# Substitutions in a minibinder against a bacterial lipoprotein

The target is a bacterial lipoprotein, or possibly one domain of it. The site lies mostly on β-strands bearing aromatic, aliphatic, polar and charged side chains.

Target sequence: MPRKVFAYTRIYLLTLLTALVAGCGSEGKGGGKEVDLISEVATKKADLPTGTGPLWPLVAGKSWRTLTIRPNQKNTDSEIRVIGPFRVPDGRSGTLVRSYRGGKPFRVEVIQTDRTGGMRILGLGESEKKLLVFSPAIPYLVTPVKEGEYLQWDGTARIAGQEYVATAFHRVSTVDSVKTPFETIRAYRLDGIISLVNGTQKIDYPAVMWFVPGKGVAQRRLADRGTLALEVITKFTN

Starting 75-residue minibinder: MDIFKELFELLKELIKLAKKGDTGSDDFFYKMMRFRRLLSEVRYEIRHKGSSKKSRKLYKIFKKEFRKFFRKFFR

This is the structural model for those sequences.
Amino acid sequence: MPRKVFAYTRIYLLTLLTALVAGCGSEGKGGGKEVDLISEVATKKADLPTGTGPLWPLVAGKSWRTLTIRPNQKNTDSEIRVIGPFRVPDGRSGTLVRSYRGGKPFRVEVIQTDRTGGMRILGLGESEKKLLVFSPAIPYLVTPVKEGEYLQWDGTARIAGQEYVATAFHRVSTVDSVKTPFETIRAYRLDGIISLVNGTQKIDYPAVMWFVPGKGVAQRRLADRGTLALEVITKFTN
Amino acid sequence: MDIFKELFELLKELIKLAKKGDTGSDDFFYKMMRFRRLLSEVRYEIRHKGSSKKSRKLYKIFKKEFRKFFRKFFR
């Protein structure tokens, strides 16, 4: 009798609800109007993000300083830093991106970028030593950006000899406004989740990210121990 | 068999939403993610724990029906 299925279902629902609540900060008023959701935002040039260049310019040494906001906690300085070329244990390579909160690293990503600026996630973890490596690498950003495009992926994730059955699902939902401490910025919004299963263990990595052409990430919403953390850009710079 | 019952209900709702053109909503995205998550759990059981012939057959059916659904509404 798979009592584990019931436990997984409840945990999965809770995690997904947390991620979706984080990602739906402006649930559409009059949400039954299908025309409004699909065509009008994508066709209005004045409403699109401005600027040129890659959505996430992953050049070694480049960084994004952010403020992390969590319910009932003090705001924390945070940072996303491009470290440089990195090889995962199976010999494949990408660019290592490390994220910090309060000066302490908490997340790494190994990202492959194609020559059009499209991106795949090769690895994800707490550190280089605790890195999930995906086979094949997970596509999550395709260029040129098309609103409403879905990217599906099925594969495996491996860490320290353990293997997970993995699936991922990413969507470029819409152009959105990001409020920063100094301005409101138009950005492309990417919703996604990576889900892993291994026996009774079930792990979700939901994320919502907002990208400004040529500048990179303006905002991220990540799950943090059952709580949603919002990271908002405070300075676009090197 | 709660997983297959839930897969059926989710696919039904996904088709209903897609027929209405409501594929850009958070509700649609949530249901898509959940459907694929549950299907991945069944795939894990088949791959690593052994499964009944009925479960393997149902998995193949839901995989096929989802592929048909996706091709119909996202091509």
């Amino acid at each position: 009798m798979p009592r584990k299925v019931f436990a997984y279902t409840r945990i999965y629902l809770l995690t997904l609800l947390t991620a979706l609540v984080a990602g739906c900060g402006s649930e559409g008023k009059g949400g039954g109007k299908e025309v409004d959701l699909i065509s009008e935002v994508a066709t209005k040039k004045a409403d699109l993000p401005t600027g040129t260049g890659p959505l996430w310019p992953l050049v070694a040494g480049k960084s994004w300083r952010t403020l992390t906001i969590r319910p009932n906690q003090k705001n924390t300085d945070s940072e996303i830093r491009v470290i440089g070329p990195f090889r995962v244990p199976d010999g494949r390579s990408g660019t290592l991106v490390r994220s910090y909160r309060g000066g302490k690293p908490f997340r790494v990503e190994v990202i492959q970028t194609d020559r059009t600026g499209g991106m795949r996630i090769l690895g994800l973890g707490e550190s280089e030593k605790k890195l999930l490596v995906f086979s094949p690498a997970i596509p999550y950003l395709v260029t040129p950006v098309k609103e409403g495009e879905y990217l599906q992926w099925d594969g495996t994730a491996r860490i320290a000899g353990q293997e997970y059955v993995a699936t991922a699902f990413h969507r470029v939902s819409t152009v959105d406004s990001v409020k920063t401490p100094f301005e409101t910025i138009r950005a492309y919004r990417l919703d996604g989740i990576i889900s892993l299963v291994n026996g009774t263990q079930k792990i979700d990595y939901p994320a919502v990210m907002w990208f400004v052409p040529g500048k990179g990430v303006a905002q991220r919403r990540l799950a943090d121990r059952g709580t949603l953390a919002l990271e908002v850009i405070t300075k676009f710079t090197n | 068999m709660d997983i297959f019952k839930e897969l059926f209900e989710l696919l039904k709702e996904l088709i209903k939403l897609a027929k209405k053109g409501d594929t850009g909503s958070d509700d649609f995205f949530y249901k898509m993610m959940r459907f694929r998550r549950l299907l991945s759990e069944v795939r894990y059981e088949i791959r690593h724990k052994g499964s009944s012939k009925k479960s393997r057959k149902l998995y193949k059916i839901f995989k096929k029906e989802f592929r048909k659904f996706f091709r119909k509404f996202f091509r």

Every structure here, like every gain, loss or lack of effect, is computed rather than measured. Each variant is compared with the parent, meaning the best design so far. All substitutions are in the binder.

## F to L at position 74

What does a smaller side chain do in the C-terminal loop?

Prediction: The variant is more likely to bind, by the model. The starting design has no reliable placement, whereas L74 rests against target Y150. Leucine may fit beside that ring more easily than phenylalanine. L74 is kept.

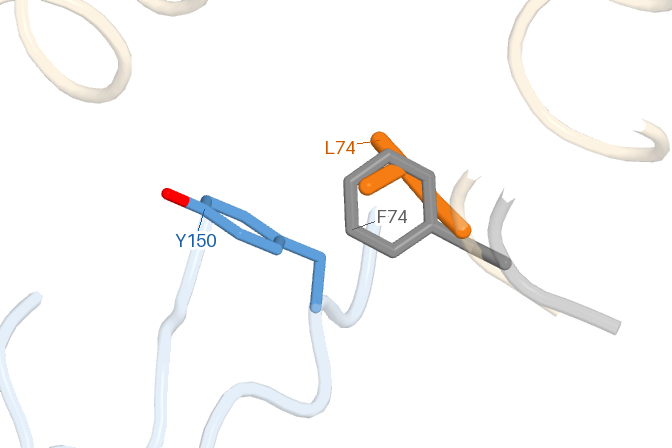
F to L at position 74 beside target Y150, with the old side chain gray, the new one orange and the target blue. Only one of the repeated predictions is pictured each time, with dashes for its possible hydrogen bonds; the description keeps to bonds found in a majority of the models.

## E to K at position 65

Does reversing this charge in helix 3 matter?

Prediction: The substitution is predicted to be harmless, but no improvement. Neither side chain holds a lasting contact with the target, although the binder shifts and its R36 loses a hydrogen bond to target Q152. The parent stays.

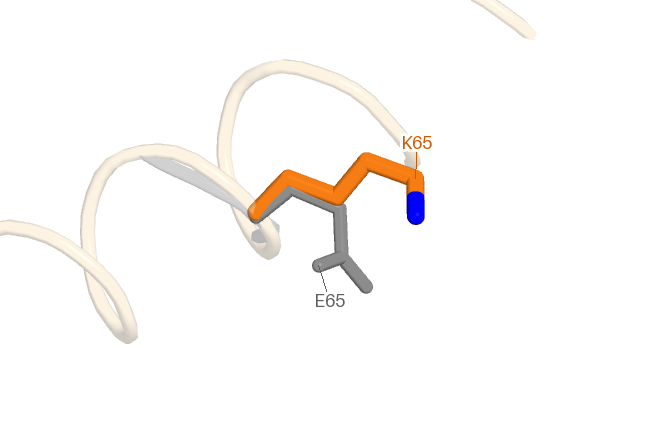
E to K at position 65, with no target residue near enough to show.

## L to V at position 11, E to Y at 41, K to V at 54

How does the design fare with one change in each helix?

Prediction: It is expected to be a weaker binder. Binder E41 had formed a salt bridge with target K202, which tyrosine cannot reproduce, and placement becomes uncertain. The other two positions had no stable target contacts, but valines may weaken their helices. The parent stays.

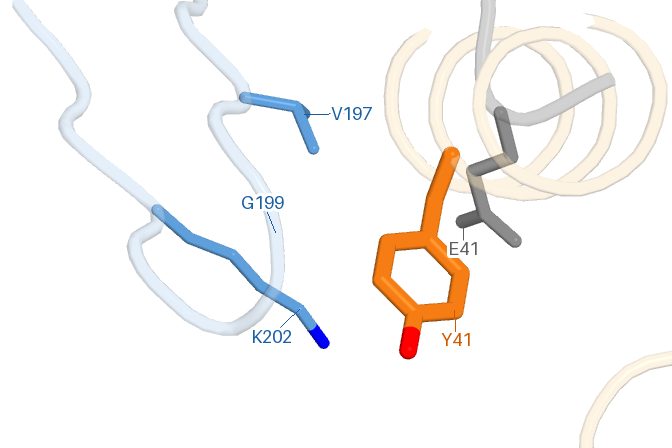
E to Y at position 41, with target V197, G199 and K202.

## F to I at position 8, L to S at 10, D to E at 26

What follows from two changes in helix 1 and a longer acid in helix 2?

Prediction: The combination is expected to hurt and is dropped. Binder D26 had paired with target R171, while positions 8 and 10 made no consistent contact. The variant lacks a dependable pose, perhaps because the acid's reach changes or helix 1 loses hydrophobic bulk that supports the fold.

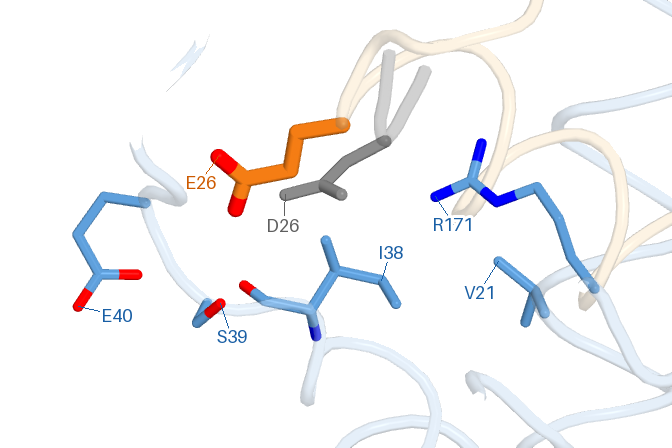
D to E at position 26, with target I38, S39, E40 and R171.

## R to K at position 37

Are two positive side chains interchangeable here in helix 2?

Prediction: Lysine is predicted to be advantageous. It preserves the salt bridge to target D204 and adds contact with target S195 as the binder shifts. Its slimmer tip may suit the space better. K37 is carried forward.

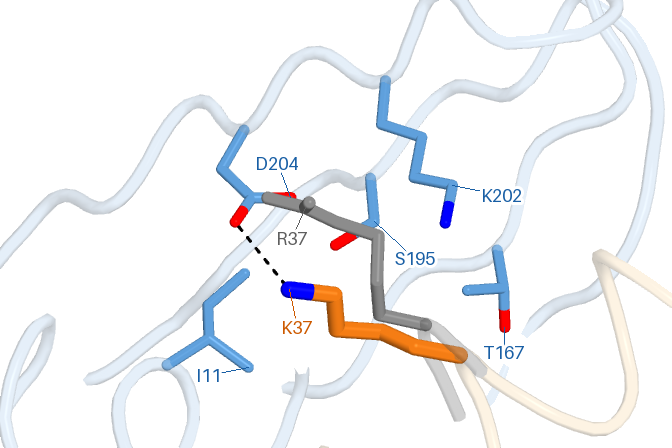
R to K at position 37, with target S195, K202 and D204.

## D to L at position 26, Y to F at 30

What happens when helix 2 becomes less polar?

Prediction: The model makes this variant far less likely to bind. In the parent, D26 grazes target I38 and R171, and Y30 leans on target L17. These modest contacts do not explain why the variant has no clear pose. It is set aside.

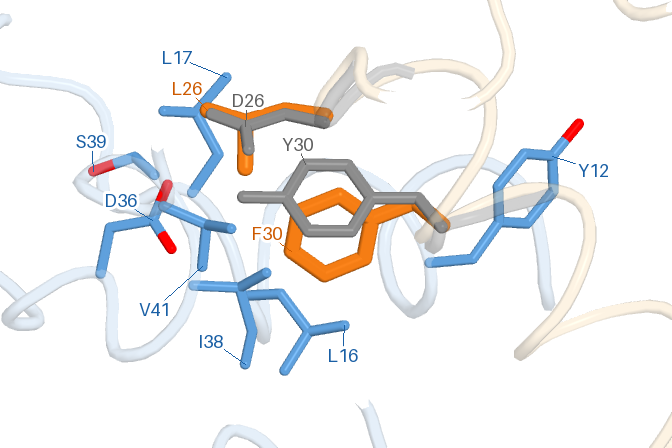
D to L at position 26 and Y to F at 30, with target L17, D36, I38 and S39.

## F to Y at position 29, S to A at 40

Helix 2 gains one hydroxyl and loses another: with what effect?

Prediction: The pair is predicted to be helpful. Binder Y29 retains contact with target F169 and R171, reaches target I38 and Y150, and hydrogen-bonds to the F169 backbone. Binder A40 touches target T167, as serine did. The new hydroxyl may anchor the ring while alanine favors the helix, but their effects cannot be separated. Both are kept.

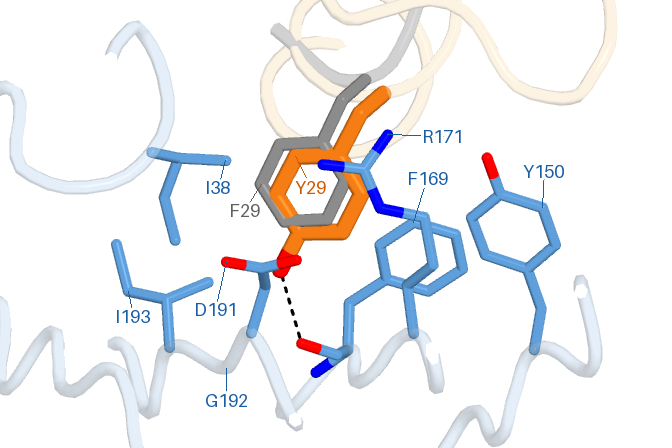
F to Y at position 29, with target I38, Y150, F169 and R171.

## R to V at position 43

What does a short, branched side chain do at this point in helix 2?

Prediction: It is predicted to be very damaging. Binder R43 had formed a salt bridge with target D154, lain against V165 and hydrogen-bonded to the backbones of G155 and A166. Valine cannot supply those polar links, which probably explains the loss of a defined pose. R43 stays.

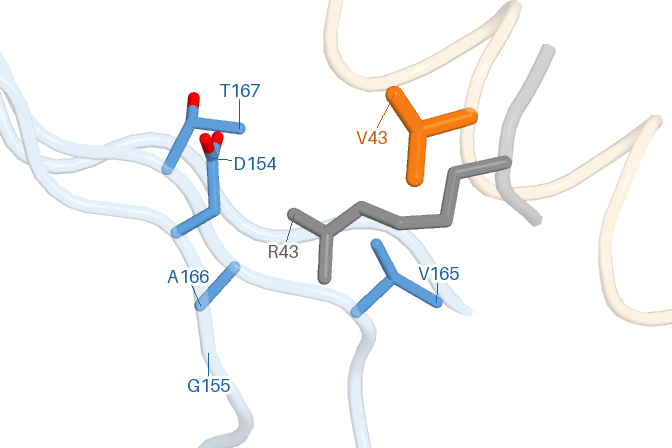
R to V at position 43, with target D154, G155, V165 and A166.

## R to Q at position 47, F to L at 70

How do a neutral amide in helix 2 and a leucine in helix 3 compare with the parent?

Prediction: A much weaker binder is expected. Binder R47 had paired with target E163, and F70 had nestled against target Y150 and Q152. Removing the charge, the ring or both could account for the now uncertain placement. Neither substitution is kept.

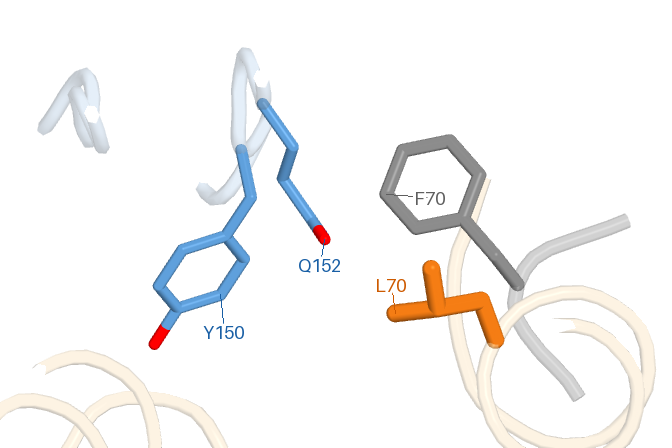
F to L at position 70, with target Y150 and Q152.

## F to I at position 70

What if only this helix 3 residue changes?

Prediction: Isoleucine is expected to hurt greatly. Although still hydrophobic, it leaves the binder without a convincing pose, suggesting that target Y150 and Q152 are better matched by a flat ring. F70 stays.

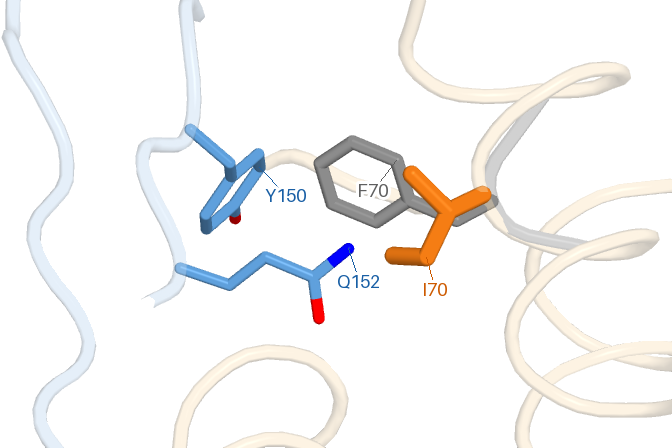
F to I at position 70, with target Y150 and Q152.

## F to D at position 28, Y to F at 30

What comes of altering two aromatic residues in helix 2?

Prediction: The pair is predicted to be very harmful and is dropped. Aspartate replaces a ring that lay against target Y150, while phenylalanine lacks the hydroxyl of binder Y30, a residue that hydrogen-bonds to target D36 in this parent. Either loss might explain why no reliable pose remains.

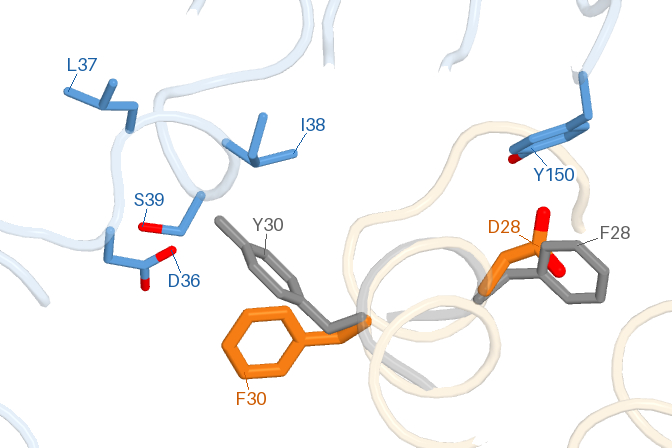
F to D at position 28 and Y to F at 30, with target D36, S39 and Y150.

## D to Y at position 26, M to V at 32, L to M at 74

How do these changes to helix 2 and the terminal loop combine?

Prediction: Binding is far less likely, by the model. The original residues met target R171, F169 and Y150, respectively. Losing the salt bridge to R171 or reshaping either hydrophobic contact could be why placement becomes doubtful. The parent stays.

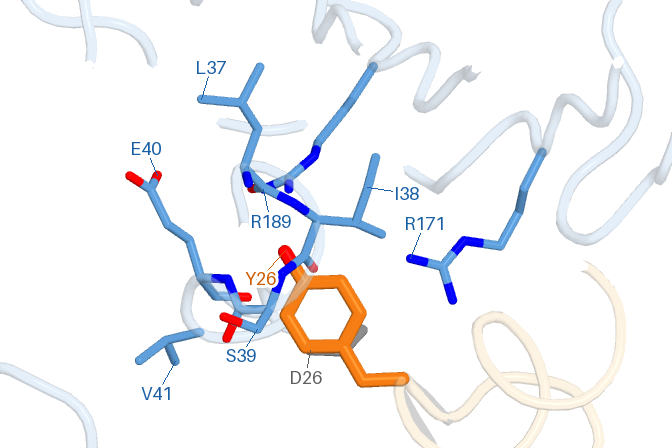
D to Y at position 26, with target I38, E40, R171 and R189.

## Y to F at position 29, Y to N at 30, R to F at 36

What does redistributing the rings along helix 2 do?

Prediction: The variant is expected to be a weaker binder. Position 29 loses its hydrogen bond to the target F169 backbone, and position 30 loses its bond to target D36, only brushing V35. Binder F36 lies against target Q152, A168 and F169 and makes a backbone hydrogen bond to T167, but gives up arginine's polar links to Q152, W153 and D154.

The binder shifts, gaining some packing while shedding other bonds to target R171. The packing apparently does not repay the polar losses, and the parent stays.

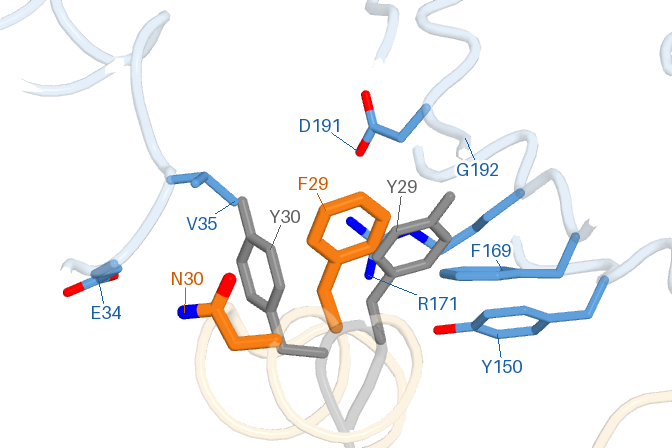
Y to F at position 29 and Y to N at 30, with target V35, F169, R171 and D191.

## M to I at position 33, K to R at 37, A to D at 40

What results from changing three successive turns of helix 2?

Prediction: The set is predicted to be highly damaging and is dropped. No trustworthy pose remains. Binder M33 had touched target I193, position 37 reverts to the less favored arginine, and aspartate puts a charge where alanine met target T167. Burying that charge may be costly, but any of the three could contribute.

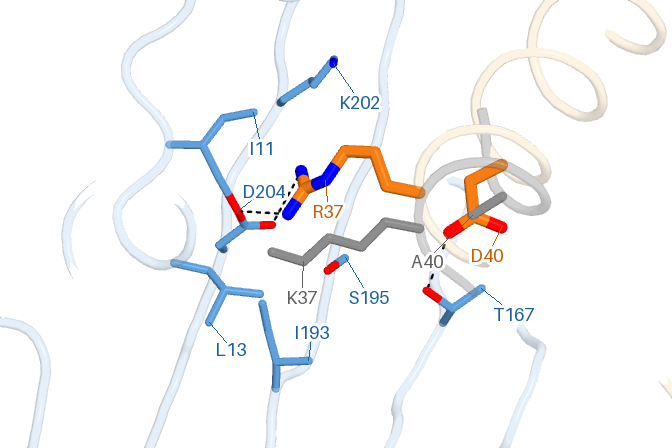
K to R at position 37 and A to D at 40, with target T167, S195 and D204.

## G to Q at position 24, M to E at 33, R to D at 67

How does the design respond to a loop glutamine and new acids in helices 2 and 3?

Prediction: A much stronger binder is expected. Binder Q24 keeps glycine's backbone hydrogen bond to target R171 and adds one to the G148 backbone. Binder D67 hydrogen-bonds to target Q152, where arginine had no lasting partner. Binder E33 touches target F169 as well as I193, despite the like charge of target D204 nearby.

As the pose shifts, binder K63 pairs with target D154, while binder M32 and F70 reach target Y150 and L151, respectively. Binder S25 and D26 lose their links to target R171, and Y29 loses its bond to the target F169 backbone. No single substitution can be credited, and all three are kept.

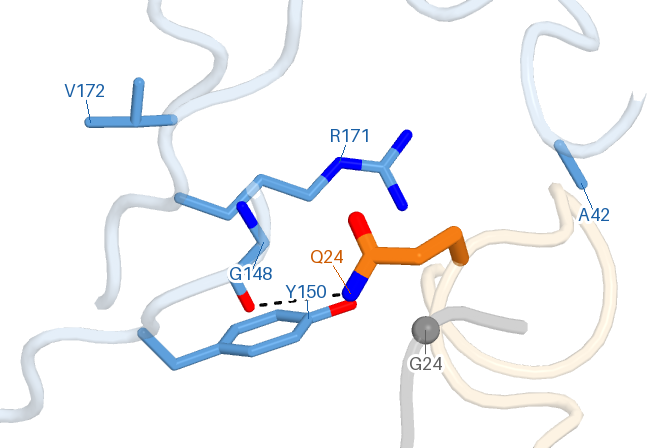
G to Q at position 24, with target G148, Y150 and R171.

## The resulting design

This last variant is the best overall and, by the model, far more likely to bind than the start. It carries Q24, Y29, E33, K37, A40, D67 and L74.

Final sequence: MDIFKELFELLKELIKLAKKGDTQSDDFYYKMERFRKLLAEVRYEIRHKGSSKKSRKLYKIFKKEFDKFFRKFLR

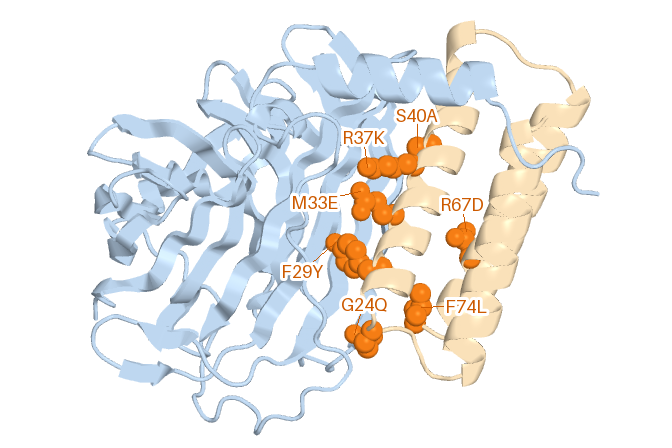
The final complex, with the target pale blue, the binder pale orange and side chains that differ from the start as orange spheres.

## What this target wants from a binder

The predictions favor an interface carried by helix 2, supported by helix 3 and two loops. Hydrophobic binder residues F28, M32, F70 and L74 gather around target Y150, with single substitutions supporting a ring at 70 and leucine at 74. Binder Y29 covers target F169, Y44 lies against target V165 and V197, and small A40 meets target T167.

They also favor matched charges: binder R36, R43 and K63 with target D154, K37 with D204, E41 with K202, and R47 with E163. The evidence is most direct for arginine at 43 and lysine at 37. Hydrogen-bonding side chains at 24 and 67 and glutamate at 33 are favored as a group.

The clearest things to avoid, by the model, are valine at 43 and isoleucine at 70. Removing the ring at 28, the hydroxyl at 30 or the charges at 26, 36, 41 and 47 also looks risky, as does an acid at 40, though each appears only alongside other substitutions.